# An antibody Fv against Immunity protein 50

The target is Immunity protein 50 of a polymorphic toxin system from Bacteroidota; the sequence shown may be a single domain of it. The site combines a largely hydrophobic helical stretch, the polar loop that follows it and a nearby acidic patch.

Target sequence: MKFEEYYWHGSEIRNIEIDRRQPGENDTISFEIDWSDSGEGKLIFEDVYWTKLNLNFGIVAPECIDLAFVSTDDDSDLIAFYKLWGNRINDIKLTCYVIKTLSTGSEIKIIAKGFKTTKS

Starting Fv: VH: EVQLVQSGAEVKKPGSSVKVSCKASGGSSSNFAMSWVRQAPGQGLEWMGGIQHKYDITNYAQKFQGRVTITADESTSTAYMELSSLRSEDTAVYYCARITLGKRKHEVSWGQGTLVTVSS VL: NFMLTQPHSVSESPGKTVTISCTRSSGIIAAELLYWYQQRPGSAPTTVIYRADKRPSGVPDRFSGSIDSSSNSASLTISGLKTEDEADYYCQSYDLSDGVDVFGGGTKLTVL

On the target, the helical stretch runs from L78 to W85 and the loop from G86 to K93, while D27 and D47 lie near Y49. Antibody residues are labelled heavy or light and numbered sequentially along each chain, without an antibody numbering scheme. None of these antibodies has been made or assayed; structures and binding effects alike are predictions. Each trial mutates the parent, the best design up to that point.

## Trial 1: heavy I51T

Heavy I51, in CDR-H2, only grazes target N87. The I51T variant is predicted to bind the target worse, and the parent stays. No reliable pose emerges, so contacts cannot explain the result. The isoleucine may help support its own loop.

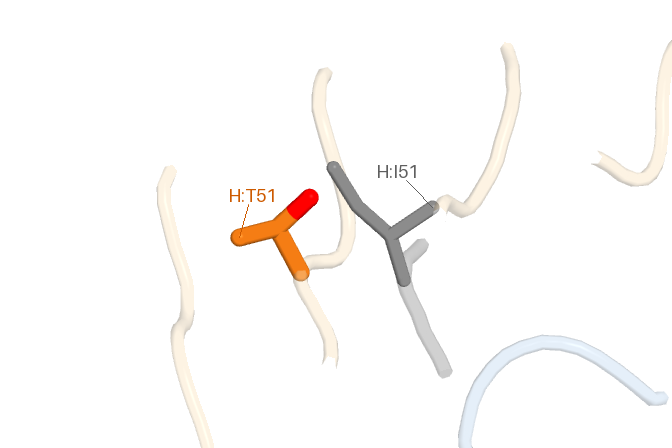
Heavy I51T, with the old side chain gray and the new one orange; target residues, blue in close-ups, are too distant to be drawn here. In every panel, a dashed line is a polar contact in that particular model; a bond that most other predictions lack is treated as absent in the text.

## Trial 2: heavy L101M

Heavy L101, in CDR-H3, rests against target R88, and their backbones share a hydrogen bond. The L101M variant is expected to bind about as well as the parent and is not kept. Methionine preserves both interactions, which may explain the tolerance, although heavy I99 loses its packing against target R88.

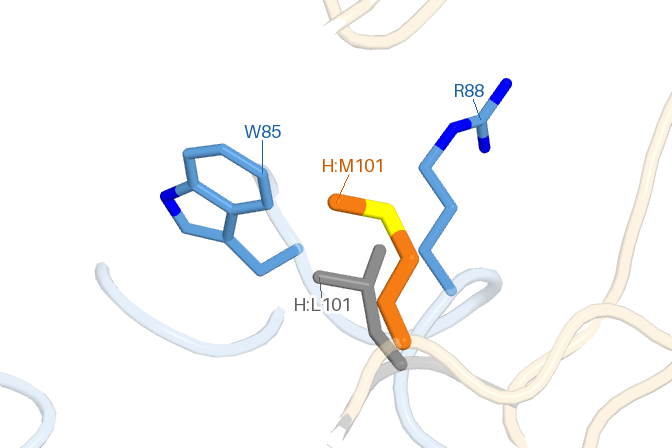
Heavy L101M with target W85 and R88.

## Trial 3: heavy R98Q

Heavy R98, in CDR-H3, touches and hydrogen-bonds to target N90 and forms a salt bridge with target D91. Versus the parent, R98Q is predicted to bind about equally well, so arginine remains. Glutamine keeps the N90 contacts but gives up the salt bridge, suggesting that this charge pair contributes little net benefit.

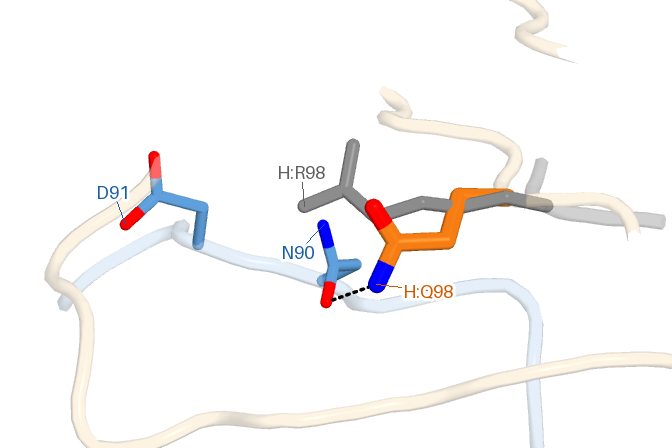
Heavy R98Q with target N90 and D91.

## Trial 4: heavy I51V

Valine shortens heavy I51, with its marginal contact to target N87, by one carbon. The prediction marks I51V as probably a far worse binder, and it is set aside. Again there is no dependable pose to interpret. Polar threonine and nonpolar valine are both smaller than isoleucine, so its full bulk may be needed to shape CDR-H2.

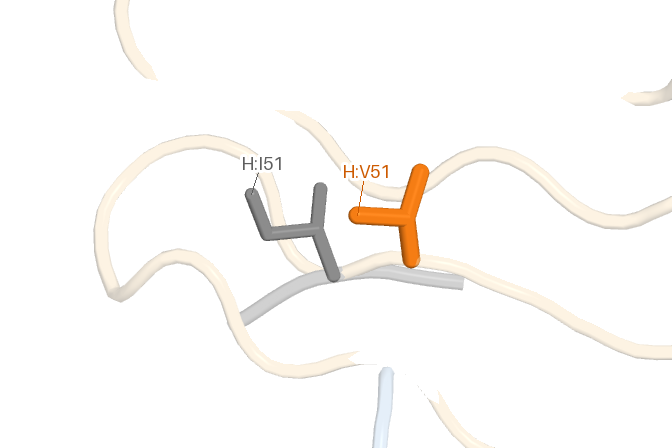
Heavy I51V, with no target residue near enough to be drawn.

## Trial 5: heavy G102I

Heavy G102, in CDR-H3, has no side chain and only brushes target Y49 and I92. The G102I variant is predicted to bind the target better and becomes the parent.

Isoleucine nestles against target Y49, F81, W85 and I89. Covering this aromatic and aliphatic surface is the likely benefit, since a nonpolar side chain shields it from water as glycine cannot. Nearby, heavy K103 takes over from heavy R104 in the salt bridge with target D47.

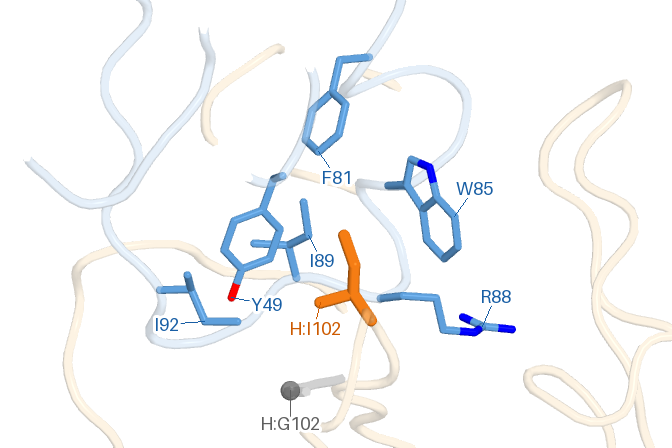
Heavy G102I, the old binder overlaid on the new pose, with target Y49, F81, W85, R88, I89 and I92.

## Trial 6: heavy L101M

Methionine again replaces heavy L101, which now sits beside heavy I102 and still meets target R88 through packing and a backbone hydrogen bond. By prediction, this variant should bind more tightly than the parent, and it is carried forward.

Both R88 interactions persist. Elsewhere, heavy N31 gains a backbone hydrogen bond with target D91, while other contacts lapse. The local contacts do not explain the difference from trial 2; perhaps the neighbouring isoleucine seats the loop in a way that suits flexible methionine.

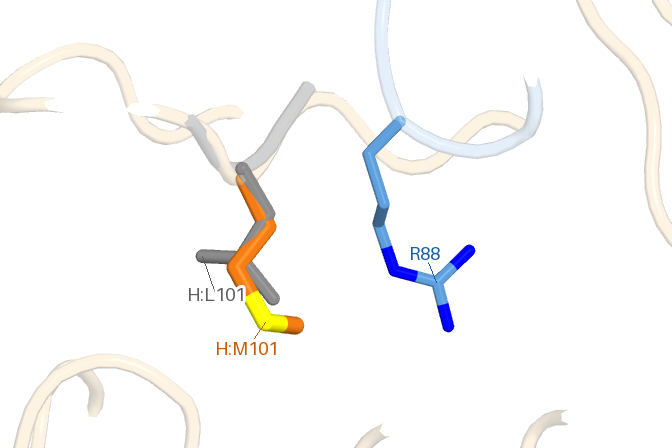
Heavy L101M with target R88.

## Trial 7: light L96T

Light L96, in CDR-L3, leans on target W85. Compared with the parent, L96T has much the same computed binding and is not adopted. Threonine still reaches the tryptophan, so a smaller, more polar side chain seems sufficient for this contact.

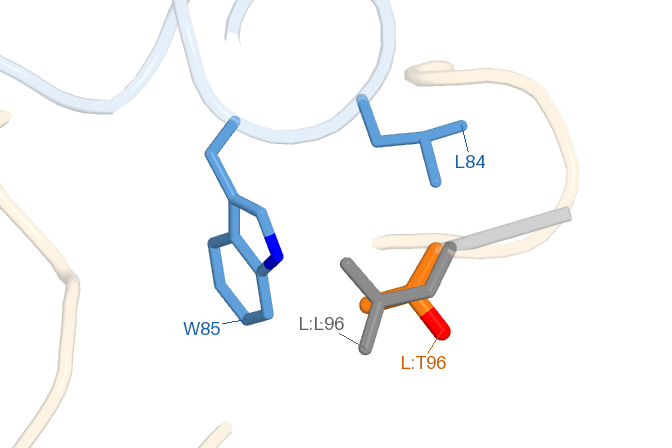
Light L96T with target L84 and W85.

## Trial 8: heavy A33G

Heavy A33, in CDR-H1, lies against target N87 and hydrogen-bonds through its backbone to target N90. In the model, A33G is probably a better binder, and it becomes the parent.

Glycine keeps the backbone bond and sheds the N87 contact. Heavy N31 now touches and hydrogen-bonds to target Y82, and heavy Y55 bonds to the backbone of target D73, though it leaves target L78 and heavy R98 loses its hydrogen bond to N90. Removing the methyl group may let the surrounding loops settle more favorably.

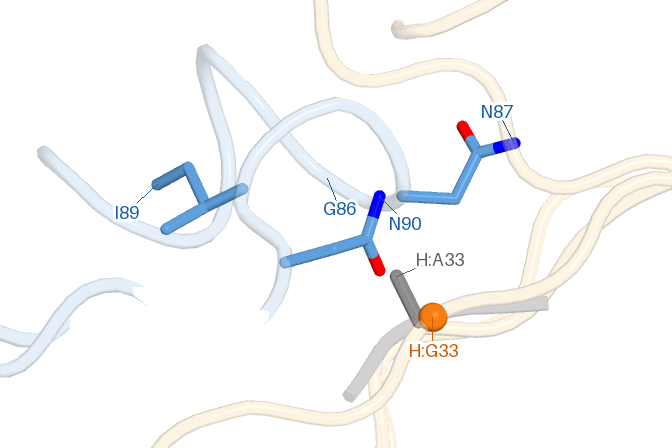
Heavy A33G with target G86, N87, I89 and N90.

## Trial 9: light D101T

Light D101, in CDR-L3, forms a salt bridge with target R88. The D101T variant is modelled as binding the target worse, so aspartate stays. Threonine makes no lasting contact with the target, and heavy N31 also loses its hold on target Y82. The likeliest cost is depriving the arginine of a countercharge.

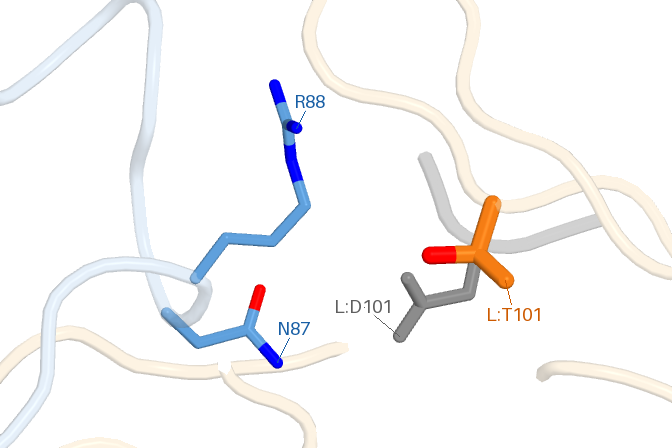
Light D101T with target N87 and R88.

## Trial 10: heavy I99D

Heavy I99, in CDR-H3, makes only glancing contact with target N87, R88 and N90. The I99D variant is expected to bind less tightly than the parent and is dropped.

Aspartate does press against R88, and its backbone bonds to N90, but hydrogen bonds from heavy N31 to target D91 and from heavy T100 to target N90 disappear. Stripping water from a carboxylate without supplying a salt bridge may cost more than the new contacts return.

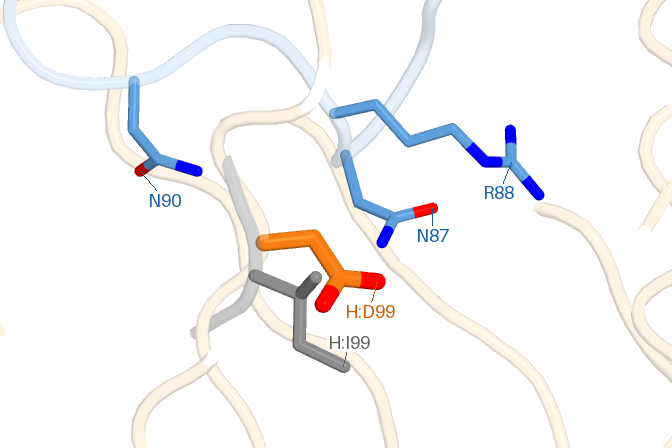
Heavy I99D with target N87, R88 and N90.

## Trial 11: light Y94I

Light Y94, in CDR-L3, hydrogen-bonds to the backbone of target L84 and W85 while resting on target R88. Versus the parent, Y94I is predicted to bind worse, and tyrosine is retained. Isoleucine still touches R88 but has no hydroxyl, so the lost hydrogen bonds at the end of the helix probably matter.

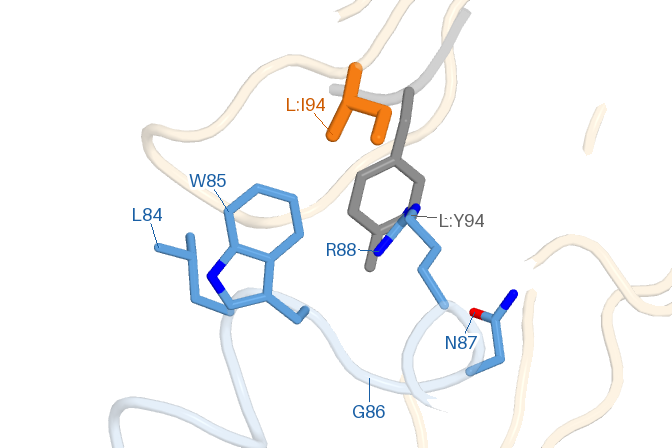
Light Y94I with target L84, W85, G86, N87 and R88.

## Trial 12: heavy N31P

Heavy N31, in CDR-H1, contacts target Y82 and hydrogen-bonds to it and to the backbones of target D91 and I92. The prediction makes N31P probably a neutral change, and the parent stands. Proline keeps the D91 bond and fits against target Y82 and I89 through I92. Broader packing may offset the missing hydrogen bonds.

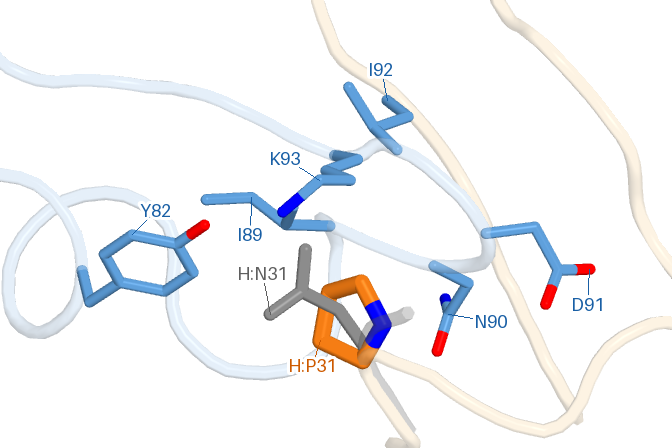
Heavy N31P with target Y82 and I89 through K93.

## Trial 13: heavy S30N

Heavy S30, in CDR-H1, sits against target D91 and K93. The S30N variant is predicted to bind the target about as well, so serine stays. Asparagine preserves both contacts and adds a backbone hydrogen bond with D91, which may merely replace one with water.

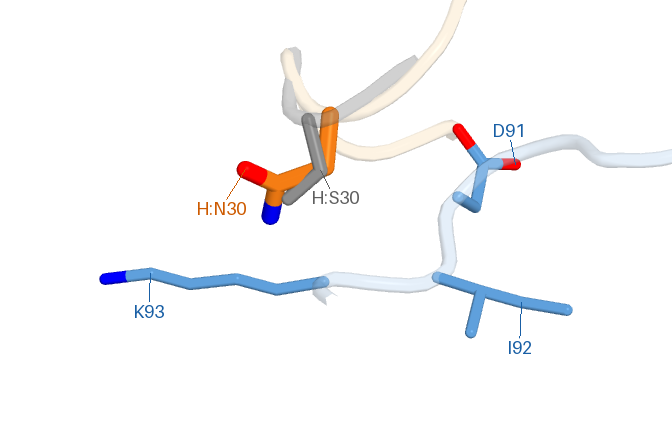
Heavy S30N with target D91, I92 and K93.

## Trial 14: heavy S29H

Heavy S29, in CDR-H1, scarcely reaches target D91. According to the model, the S29H variant should bind about as well as the parent, and it is not kept. The histidine's backbone bonds to D91, while heavy N31 loses its own bond to that residue and heavy S30 leaves target K93. Gain and losses plausibly cancel.

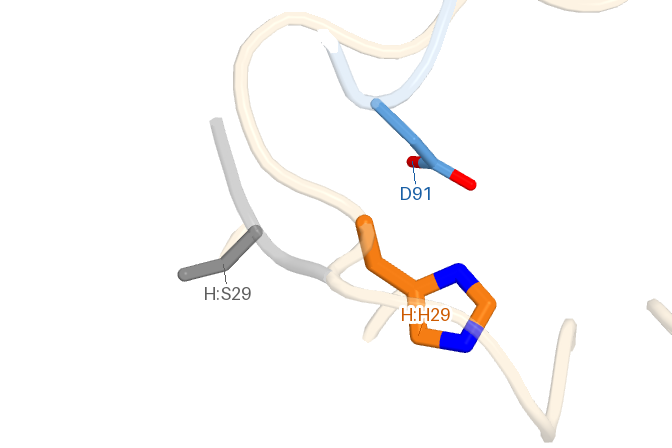
Heavy S29H with target D91.

## The resulting design and what the target wants

The best design comes from trial 8 and carries heavy A33G, L101M and G102I. It is predicted to bind far better than the starting Fv, with moderate confidence in the modelled interface.

Final Fv: VH: EVQLVQSGAEVKKPGSSVKVSCKASGGSSSNFGMSWVRQAPGQGLEWMGGIQHKYDITNYAQKFQGRVTITADESTSTAYMELSSLRSEDTAVYYCARITMIKRKHEVSWGQGTLVTVSS VL: NFMLTQPHSVSESPGKTVTISCTRSSGIIAAELLYWYQQRPGSAPTTVIYRADKRPSGVPDRFSGSIDSSSNSASLTISGLKTEDEADYYCQSYDLSDGVDVFGGGTKLTVL

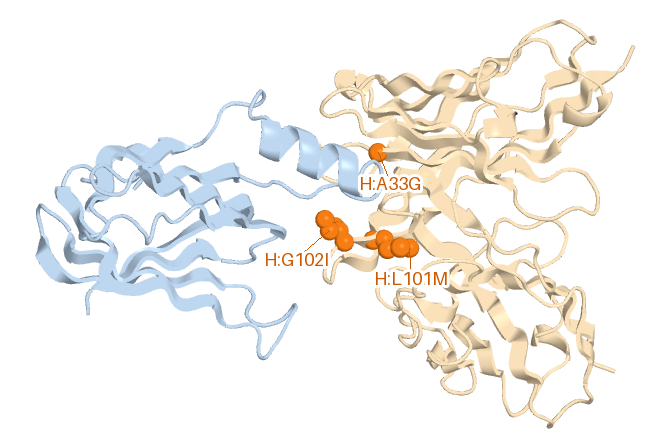
The whole final complex, with the target pale blue, the binder pale orange and side chains that differ from the start as orange spheres.

The predictions favor a CDR-H3 that covers the target's nonpolar patch, with isoleucine at heavy 102 against target Y49, W85 and I89. Methionine at heavy 101 is preferred to leucine only once that isoleucine is present. In CDR-H1, glycine is favored over alanine at heavy 33, where the backbone engages target N90.

From the light chain, they favor an acidic residue at 101 to pair with target R88, and a tyrosine at 94 to bond to the backbone of target L84 and W85. Heavy K103 and R104 meet the target's acidic patch, and heavy Y55 and I57 rest on its helix, although no trial tests these positions.

The mutations tried at heavy 29, 30, 31 and 98 and at light 96 leave predicted binding about the same. The changes to avoid, on these predictions, are shortening heavy I51, placing an aspartate at heavy 99, and removing the charge of light D101 or the hydrogen-bonding side chain of light Y94.